# Changing a nanobody against an actinomycete alpha/beta hydrolase

The target is an alpha/beta hydrolase from Actinomycetes, or possibly one domain of it: MVGGTDPADTVLVGHSIGGVNVLRLLETHDPDRDGRFAGAVLVATPARDVGYEALEEFFAAPLDWPRIRRAATSIRVLTAVDDPVLAPDPIEHVRTFATELGATATVTAGGAHFGATPDDHIELPEVVHLIRDCLTGPR

The starting nanobody, numbered sequentially like the target, is: QVQLVESGGGLVQPRGSLRLSCAASGFTSKIPVMSWYRQAPGKEREMVSTINTKNGYTNYSDSVKGRFTISRDNAKNTVYLHMNSLKPEDTAVYYCNAYNFDDNPWGQGTQVTVSS

Co-folded model of the target and the binder:
Amino acid sequence: MVGGTDPADTVLVGHSIGGVNVLRLLETHDPDRDGRFAGAVLVATPARDVGYEALEEFFAAPLDWPRIRRAATSIRVLTAVDDPVLAPDPIEHVRTFATELGATATVTAGGAHFGATPDDHIELPEVVHLIRDCLTGPR
Amino acid sequence: QVQLVESGGGLVQPRGSLRLSCAASGFTSKIPVMSWYRQAPGKEREMVSTINTKNGYTNYSDSVKGRFTISRDNAKNTVYLHMNSLKPEDTAVYYCNAYNFDDNPWGQGTQVTVSS
């Protein structure tokens, strides 16, 4: 099989809708054939449709949490309490990821949607730390 | 194309009040979050207030809590910032911003000057 990056050396990172795309990618991944991804980092990511038209297609079918969980060794979440997109309860989504995926989370008081201003790049020290944590693999 | 036009700025005395408006046009879908930011000369642009247009949840910076109120009129696609108890340090250009997942347009800004 012709392939690219080895999943075991790969951490998937997604912000907001991009985080939901990561969940869908993991859902379709076959870890028995290709191995598990080292990890995934979900930044400001909704765990369900929160009523926005832009999110409807991403949540048209239920997420298969068991399949997602099998596809990555470590799943990490970064979410701000003051996230206006995930309001009123951004922590609801963290609970879902923890419960369904065994994810661990960094919850901050501030940071909003982590890139709500135009042309912002998300290169937060917290995200770099979470990527490294997935790659070093302590249980 | 989404366009945001701010209005309502001007010169006001300390402890005065002012209402800013941000009219939004050109959308094909609802904008999840609309916000007010401000920028004083020589300073970085800072968040003043946000409103979630779906559920009405609002947030305010500490510097304006209790003095400013954000609201939205869905029928007019307009967001307001009602500013009370104005101080000289509130002097800035006030910008409206919309977050629409892929597009974060800004208005051109409206000047608010609070005389000392």

All structures and all effects of sequence changes below are computed, not measured.

1. Is the predicted effect of F101Y on affinity enhancing, neutral or detrimental? Detrimental. Phe101, in the binder's CDR3 loop, nestles among the target's Ile17, Tyr52, Ala54, Leu55 and Val85. Tyrosine adds only a hydroxyl, yet the binder can no longer be placed reliably. A polar group may be costly in such greasy surroundings. The starting sequence remains the working design.

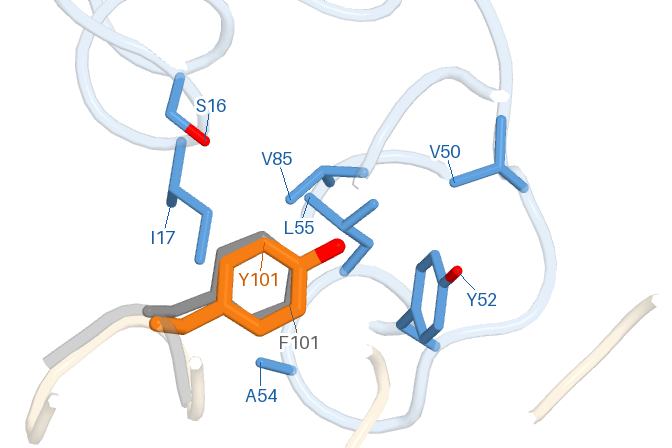
F101Y near target Ile17, Tyr52 and Val85, with the old side chain in gray, the new one in orange and target residues in blue. Dashes in these pictures mark polar contacts in a single prediction; the text counts only contacts that most of the models share.

2. Is the K30G/P32K/F101Y variant a poorer binder than the working design? Yes, it is predicted to be far poorer. In CDR1, the binder's Lys30 only grazes target Glu53, while Pro32 rests on target Tyr52. The variant has no dependable pose. It fares worse than F101Y alone, so the CDR1 changes probably add harm, though their shares cannot be separated.

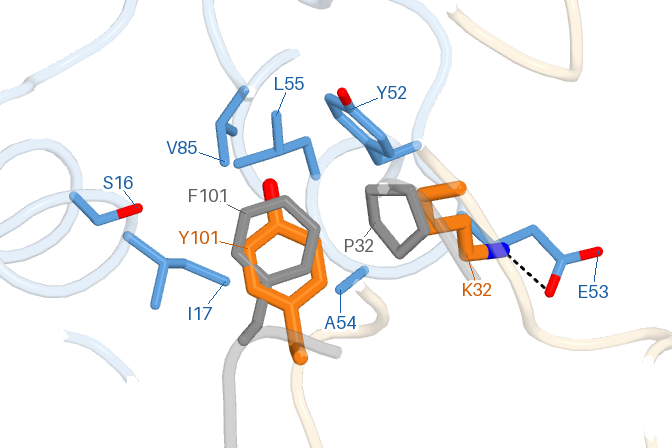
F101Y and P32K near target Ile17, Tyr52, Glu53 and Val85.

3. If S29R were adopted, would it be worth keeping? Not especially; predicted binding barely changes. The binder's Ser29, in CDR1, hardly reaches target Glu53, and the longer arginine lies against it. The charges are complementary, but no salt bridge appears, and the change is not kept.

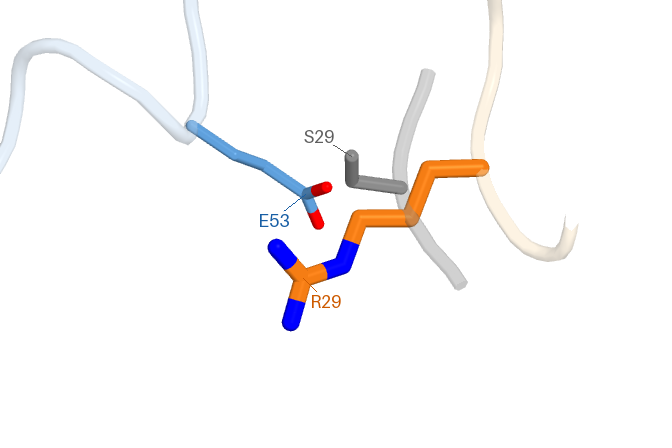
S29R beside target Glu53.

4. Would you expect N52I/K54N/F101I to loosen the binder's hold? Yes, the modelled hold loosens greatly. In CDR2, the binder's Asn52 hydrogen-bonds to target Tyr52 and the backbone of Pro84, and its Lys54 leans on target Gly51. Isoleucine cannot make those bonds at 52 or supply an aromatic ring at 101. No convincing pose remains, and any of the three changes could contribute.

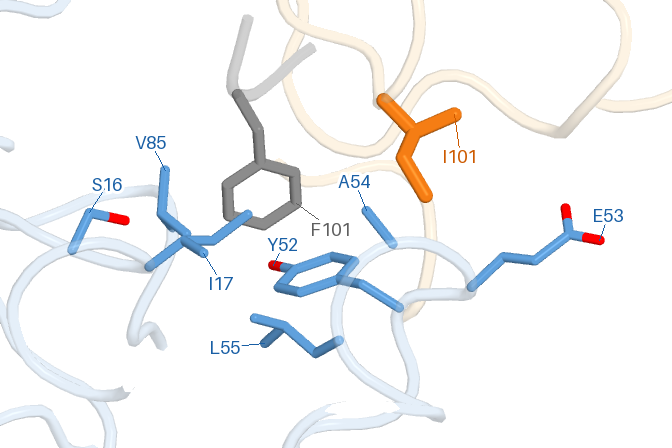
F101I, overlaid on the earlier design's pose, near target Ile17, Tyr52 and Val85.

5. How would you classify Y99H: enhancing, neutral or detrimental? Strongly detrimental to predicted affinity. The binder's Tyr99, in CDR3, lies against target Val85 and His113 and hydrogen-bonds to the latter. With histidine, the binding position becomes uncertain. The shorter, more polar ring probably cannot provide the same reach and packing.

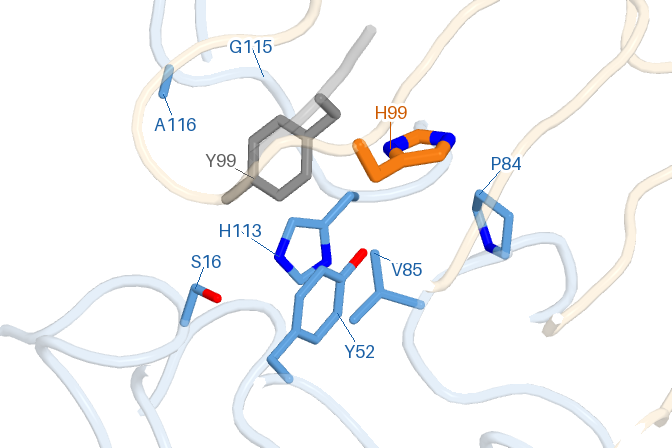
Y99H near target Pro84, Val85 and His113.

6. Does P32S make a poorer binder than the working design? No, a better one is predicted. The binder's Ser32 rests on target Tyr52 just as proline does, and elsewhere its Asn104, in CDR3, gains a hydrogen bond to the backbone of target Ala116. Releasing proline's backbone constraint may let the loops settle more comfortably. P32S enters the working design.

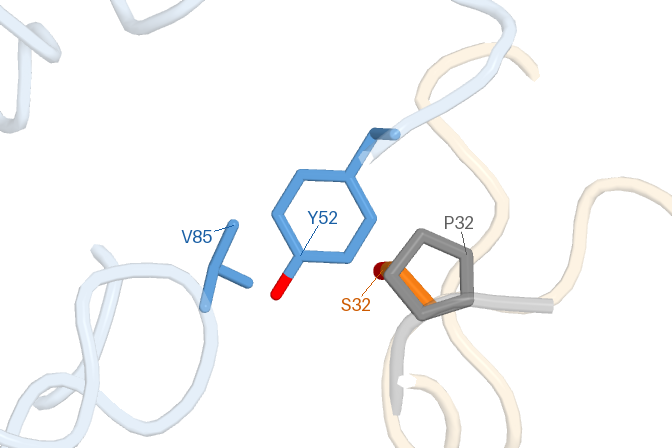
P32S near target Tyr52 and Val85.

7. Would N55Y/F101I/N104Q be worth keeping for binding? No, predicted binding declines sharply. The binder's Asn55, in CDR2, and Asn104 hydrogen-bond to the target backbone at Ala87 and Ala116, respectively. Such bonds depend on side-chain length, which both replacements alter, and the Phe101 ring goes too. The variant finds no reliable pose, and no single change can be blamed.

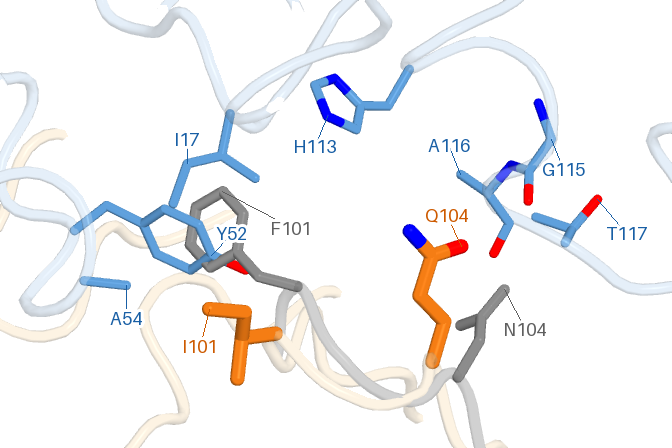
F101I and N104Q near target Ile17, Tyr52, His113 and Ala116.

8. Would you expect N52V to loosen the hold on the target? Yes, considerably, by the prediction. Valine is close to asparagine in size but lacks the amide through which the binder's Asn52 bonds to target Tyr52 and the Pro84 backbone. The pose becomes uncertain from this change alone, suggesting that these bonds anchor CDR2.

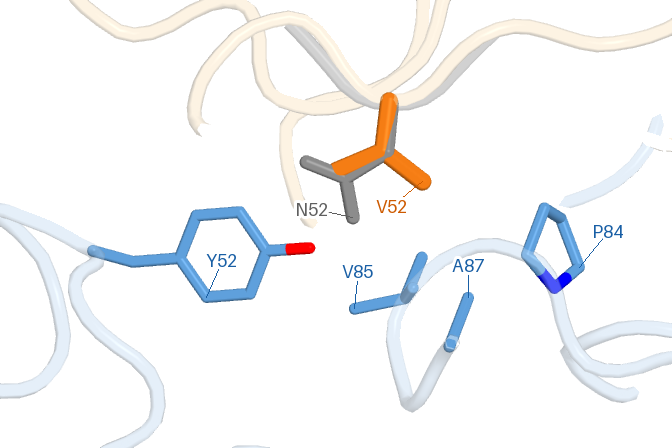
N52V, overlaid on the earlier design's pose, near target Tyr52 and Pro84.

9. With Ser32 now in the binder, is F101Y enhancing, neutral or detrimental? Again detrimental to predicted affinity. This time there is a pose to inspect: the binder's Tyr101 keeps target Ile17 and Ala54 but loses the contacts that phenylalanine makes with Tyr52 and Val85. The hydroxyl seems to keep the ring from seating fully.

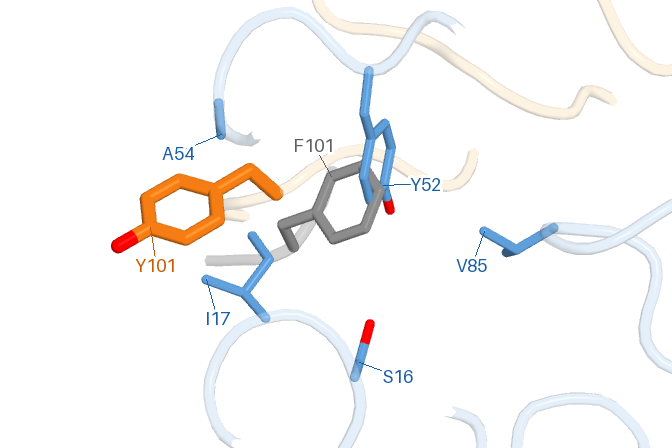
F101Y near target Ile17, Tyr52, Ala54 and Val85.

10. Is the N59M variant a poorer binder than the working design? No, it is predicted to bind better. The binder's Asn59, in CDR2, has no consistent contact with the target, whereas methionine reaches target Asp82 and Pro84. Its long, flexible, nonpolar side chain probably helps by covering unused surface. N59M joins P32S in the working design.

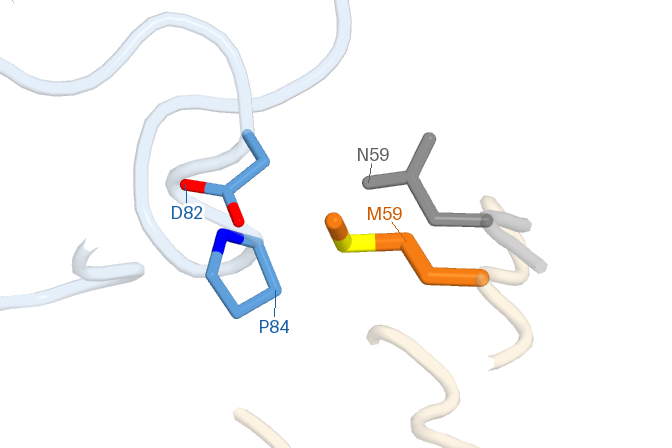
N59M beside target Asp82 and Pro84.

11. If N55D/Y57P/F101L were adopted, would it be worth keeping? No, modelled binding falls steeply, and no trustworthy pose remains. In the binder, aspartate lacks the hydrogen-bond donor that Asn55 offers the target's Ala87 backbone. Proline removes the Tyr57 ring from target Ala87 and Pro88 and may distort CDR2, while leucine offers less surface than Phe101. Each is a plausible cause.

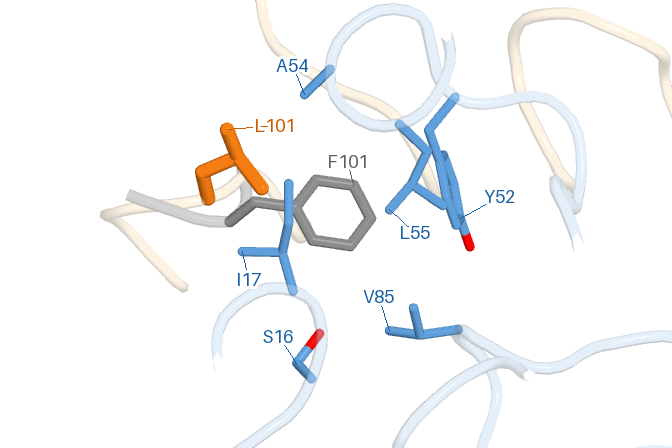
F101L near target Ile17, Tyr52, Leu55 and Val85.

12. Would you expect Y57G to loosen the binder's hold? Yes, the predicted hold is much looser. The binder's Tyr57 covers target Ala87 and Pro88, and glycine leaves no side chain to do so. The complex can no longer be modelled with confidence, so in this working design the ring seems to support the pose.

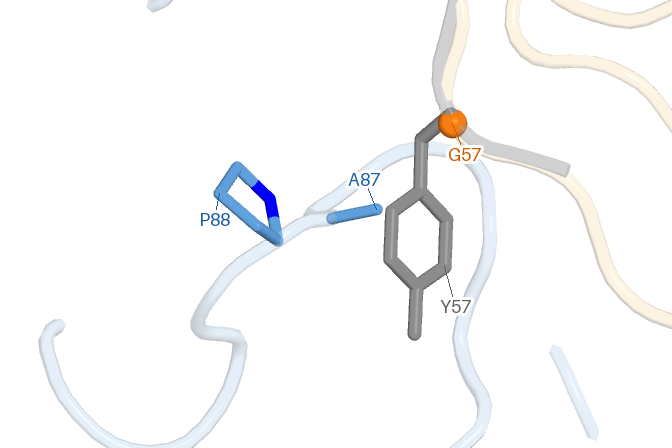
Y57G, overlaid on the earlier design's pose, beside target Ala87 and Pro88.

13. How would you classify the effect of T58L on affinity? Neutral, as predicted. Neither threonine nor leucine at this CDR2 position of the binder makes lasting contact with the target, which fits the lack of effect. The working design keeps threonine at this step.

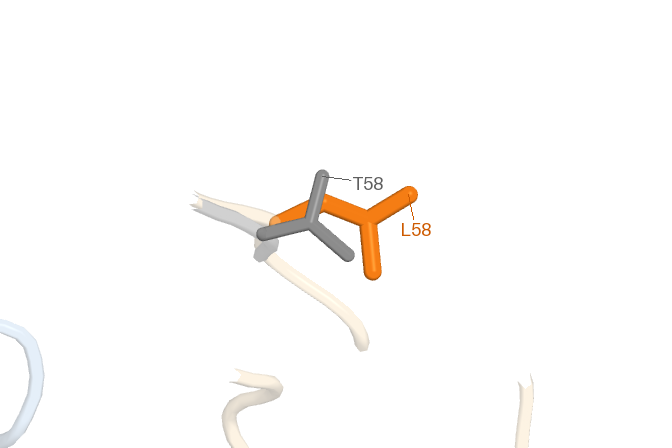
T58L, with no target residue close enough to be drawn.

14. Is the S32N variant a poorer binder than the working design? Yes, it is predicted to be poorer. Serine and asparagine at the binder's position 32 both touch target Tyr52, so the contacts do not explain the decline. The position may simply suit a small side chain, and serine stays.

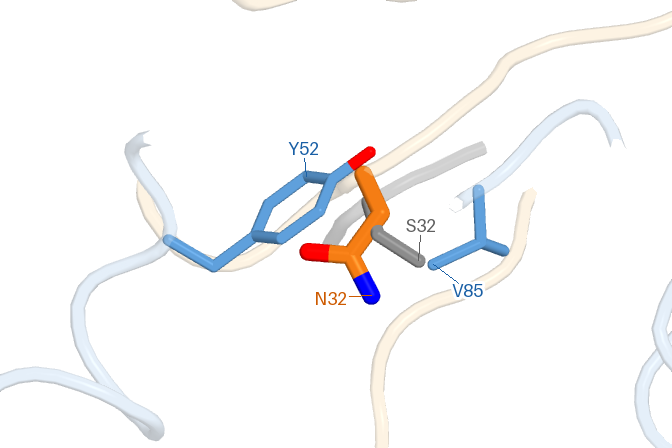
S32N near target Tyr52 and Val85.

15. Would V33A/Y57G/T58L be worth keeping for binding? Yes, predicted binding improves, and all three changes enter the working design. In CDR1, the binder's Val33 touches target Pro84 and Val85, while alanine keeps only Pro84. Gly57 just brushes target Ala87 and Pro88, and Leu58 brushes Pro88. The binder also shifts: its framework residues Tyr37 and Met47 meet target Asp82, by a hydrogen bond and by packing, and its Asn55 adds a bond to the target's Val50 backbone. In exchange, Met59 leaves target Pro84, and Phe101 leaves Ile17 and Ala54. Y57G alone is very harmful in the predictions and T58L alone is neutral, so context matters. Trimming two side chains may allow the new seating, but V33A is never tested alone, and the credit belongs to the combination.

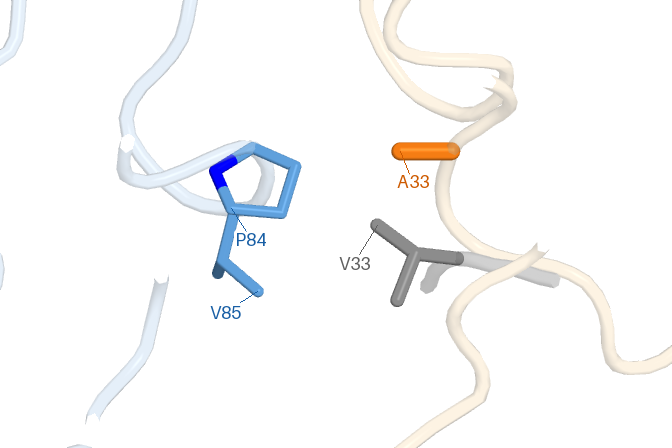
V33A beside target Pro84 and Val85.

16. Would you expect N55F/G57E/F101K to loosen the hold? Yes, the computed hold weakens greatly. The binder's Phe55 lies against target Asp49, Val50 and Gly51, replacing asparagine's bonds to the Val50 and Ala87 backbone. Lys101 only skims target Glu53, where phenylalanine contacts Tyr52, Val85 and His113. The pose moves, and salt bridges form from binder Glu57 to target Arg48 and from binder Lys54 to target Asp49. However, Ala33 and Asn52 lose target Pro84, and Tyr37 loses Asp82. The new charge pairs apparently cannot repay these losses.

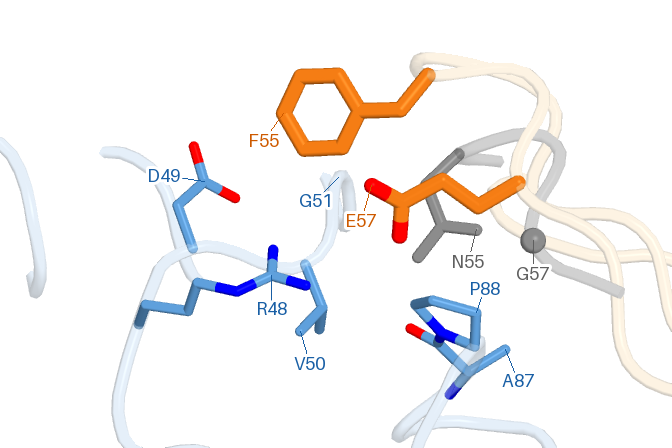
N55F and G57E near target Arg48, Asp49, Val50 and Pro88.

17. Is A33V/N55V/M59N enhancing, neutral or detrimental? Severely detrimental to predicted affinity. The binder's Val33 regains target Val85, but Val55 cannot make asparagine's backbone bonds. Asn59 scarcely reaches the target, whereas methionine spans Asp82, Ala87, Pro88 and Pro90. As the binder shifts, some earlier contacts of Phe101 and Asn104 return, but Tyr37 and Met47 lose target Asp82, and Tyr99 loses Pro84. The set seems to undo the seating from step 15, though no one change is isolated.

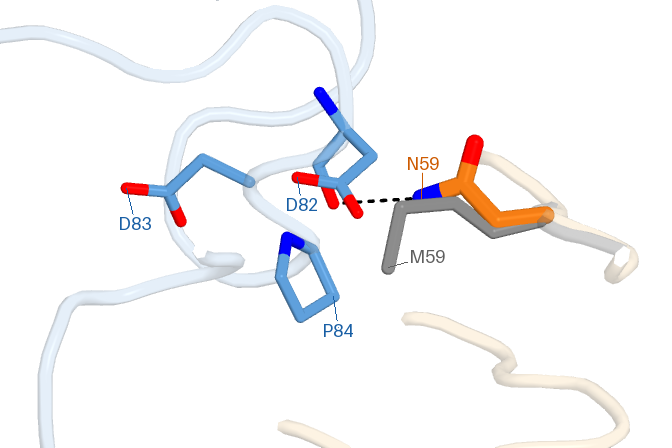
M59N, with the old binder overlaid on the new pose, near target Asp82, Asp83 and Pro84.

18. Is the N55S variant a poorer binder than the working design? Yes, poorer in the prediction. The binder's Asn55 hydrogen-bonds to the target backbone at both Val50 and Ala87, while serine makes only glancing contact with them. It is polar but probably too short to bridge the two loops, so asparagine stays.

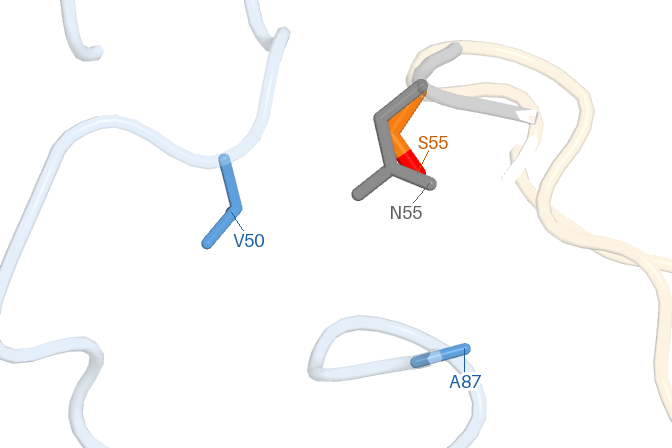
N55S near target Val50 and Ala87.

The best design overall comes from step 15 and carries P32S/V33A/Y57G/T58L/N59M. It is predicted to bind far better than the start, with moderate confidence in the modelled interface. Its sequence is: QVQLVESGGGLVQPRGSLRLSCAASGFTSKISAMSWYRQAPGKEREMVSTINTKNGGLMYSDSVKGRFTISRDNAKNTVYLHMNSLKPEDTAVYYCNAYNFDDNPWGQGTQVTVSS

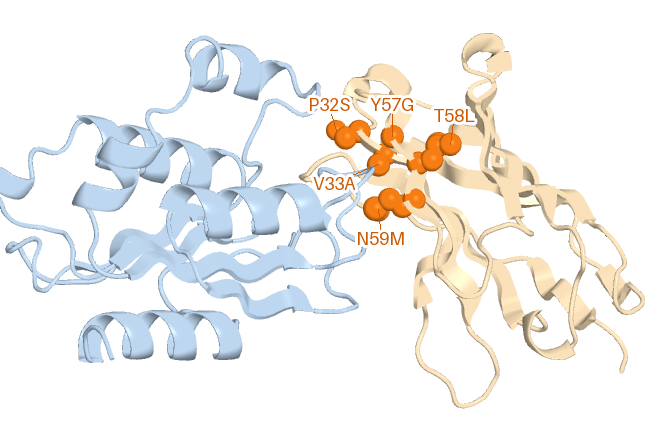
The final complex, with the target in pale blue, the binder in pale orange and the side chains that differ from the start as orange spheres.

Against this target, the predictions favor a binder that covers the loop around Pro84 and hydrogen-bonds to exposed backbone. Asparagine suits binder positions 52 and 55, the first bonding to target Pro84 and Val85, the second to Val50 and Ala87. Aromatic rings suit CDR3, with Tyr99 against target Pro84, Val85 and His113, and Phe101 against Tyr52, Val85 and His113. A long nonpolar side chain, methionine, suits position 59, along target Asp82, Ala87, Pro88 and Pro90. The binder's Tyr37 and Met47 meet target Asp82, and its Ala33 and Thr50 rest on Pro84. Serine is favored at 32, and glycine at 57 only in company with Ala33 and Leu58.

The predictions argue against valine at 52, serine at 55, histidine at 99, tyrosine at 101 and asparagine at 32, and against trading backbone bonds and aromatic packing for new salt bridges.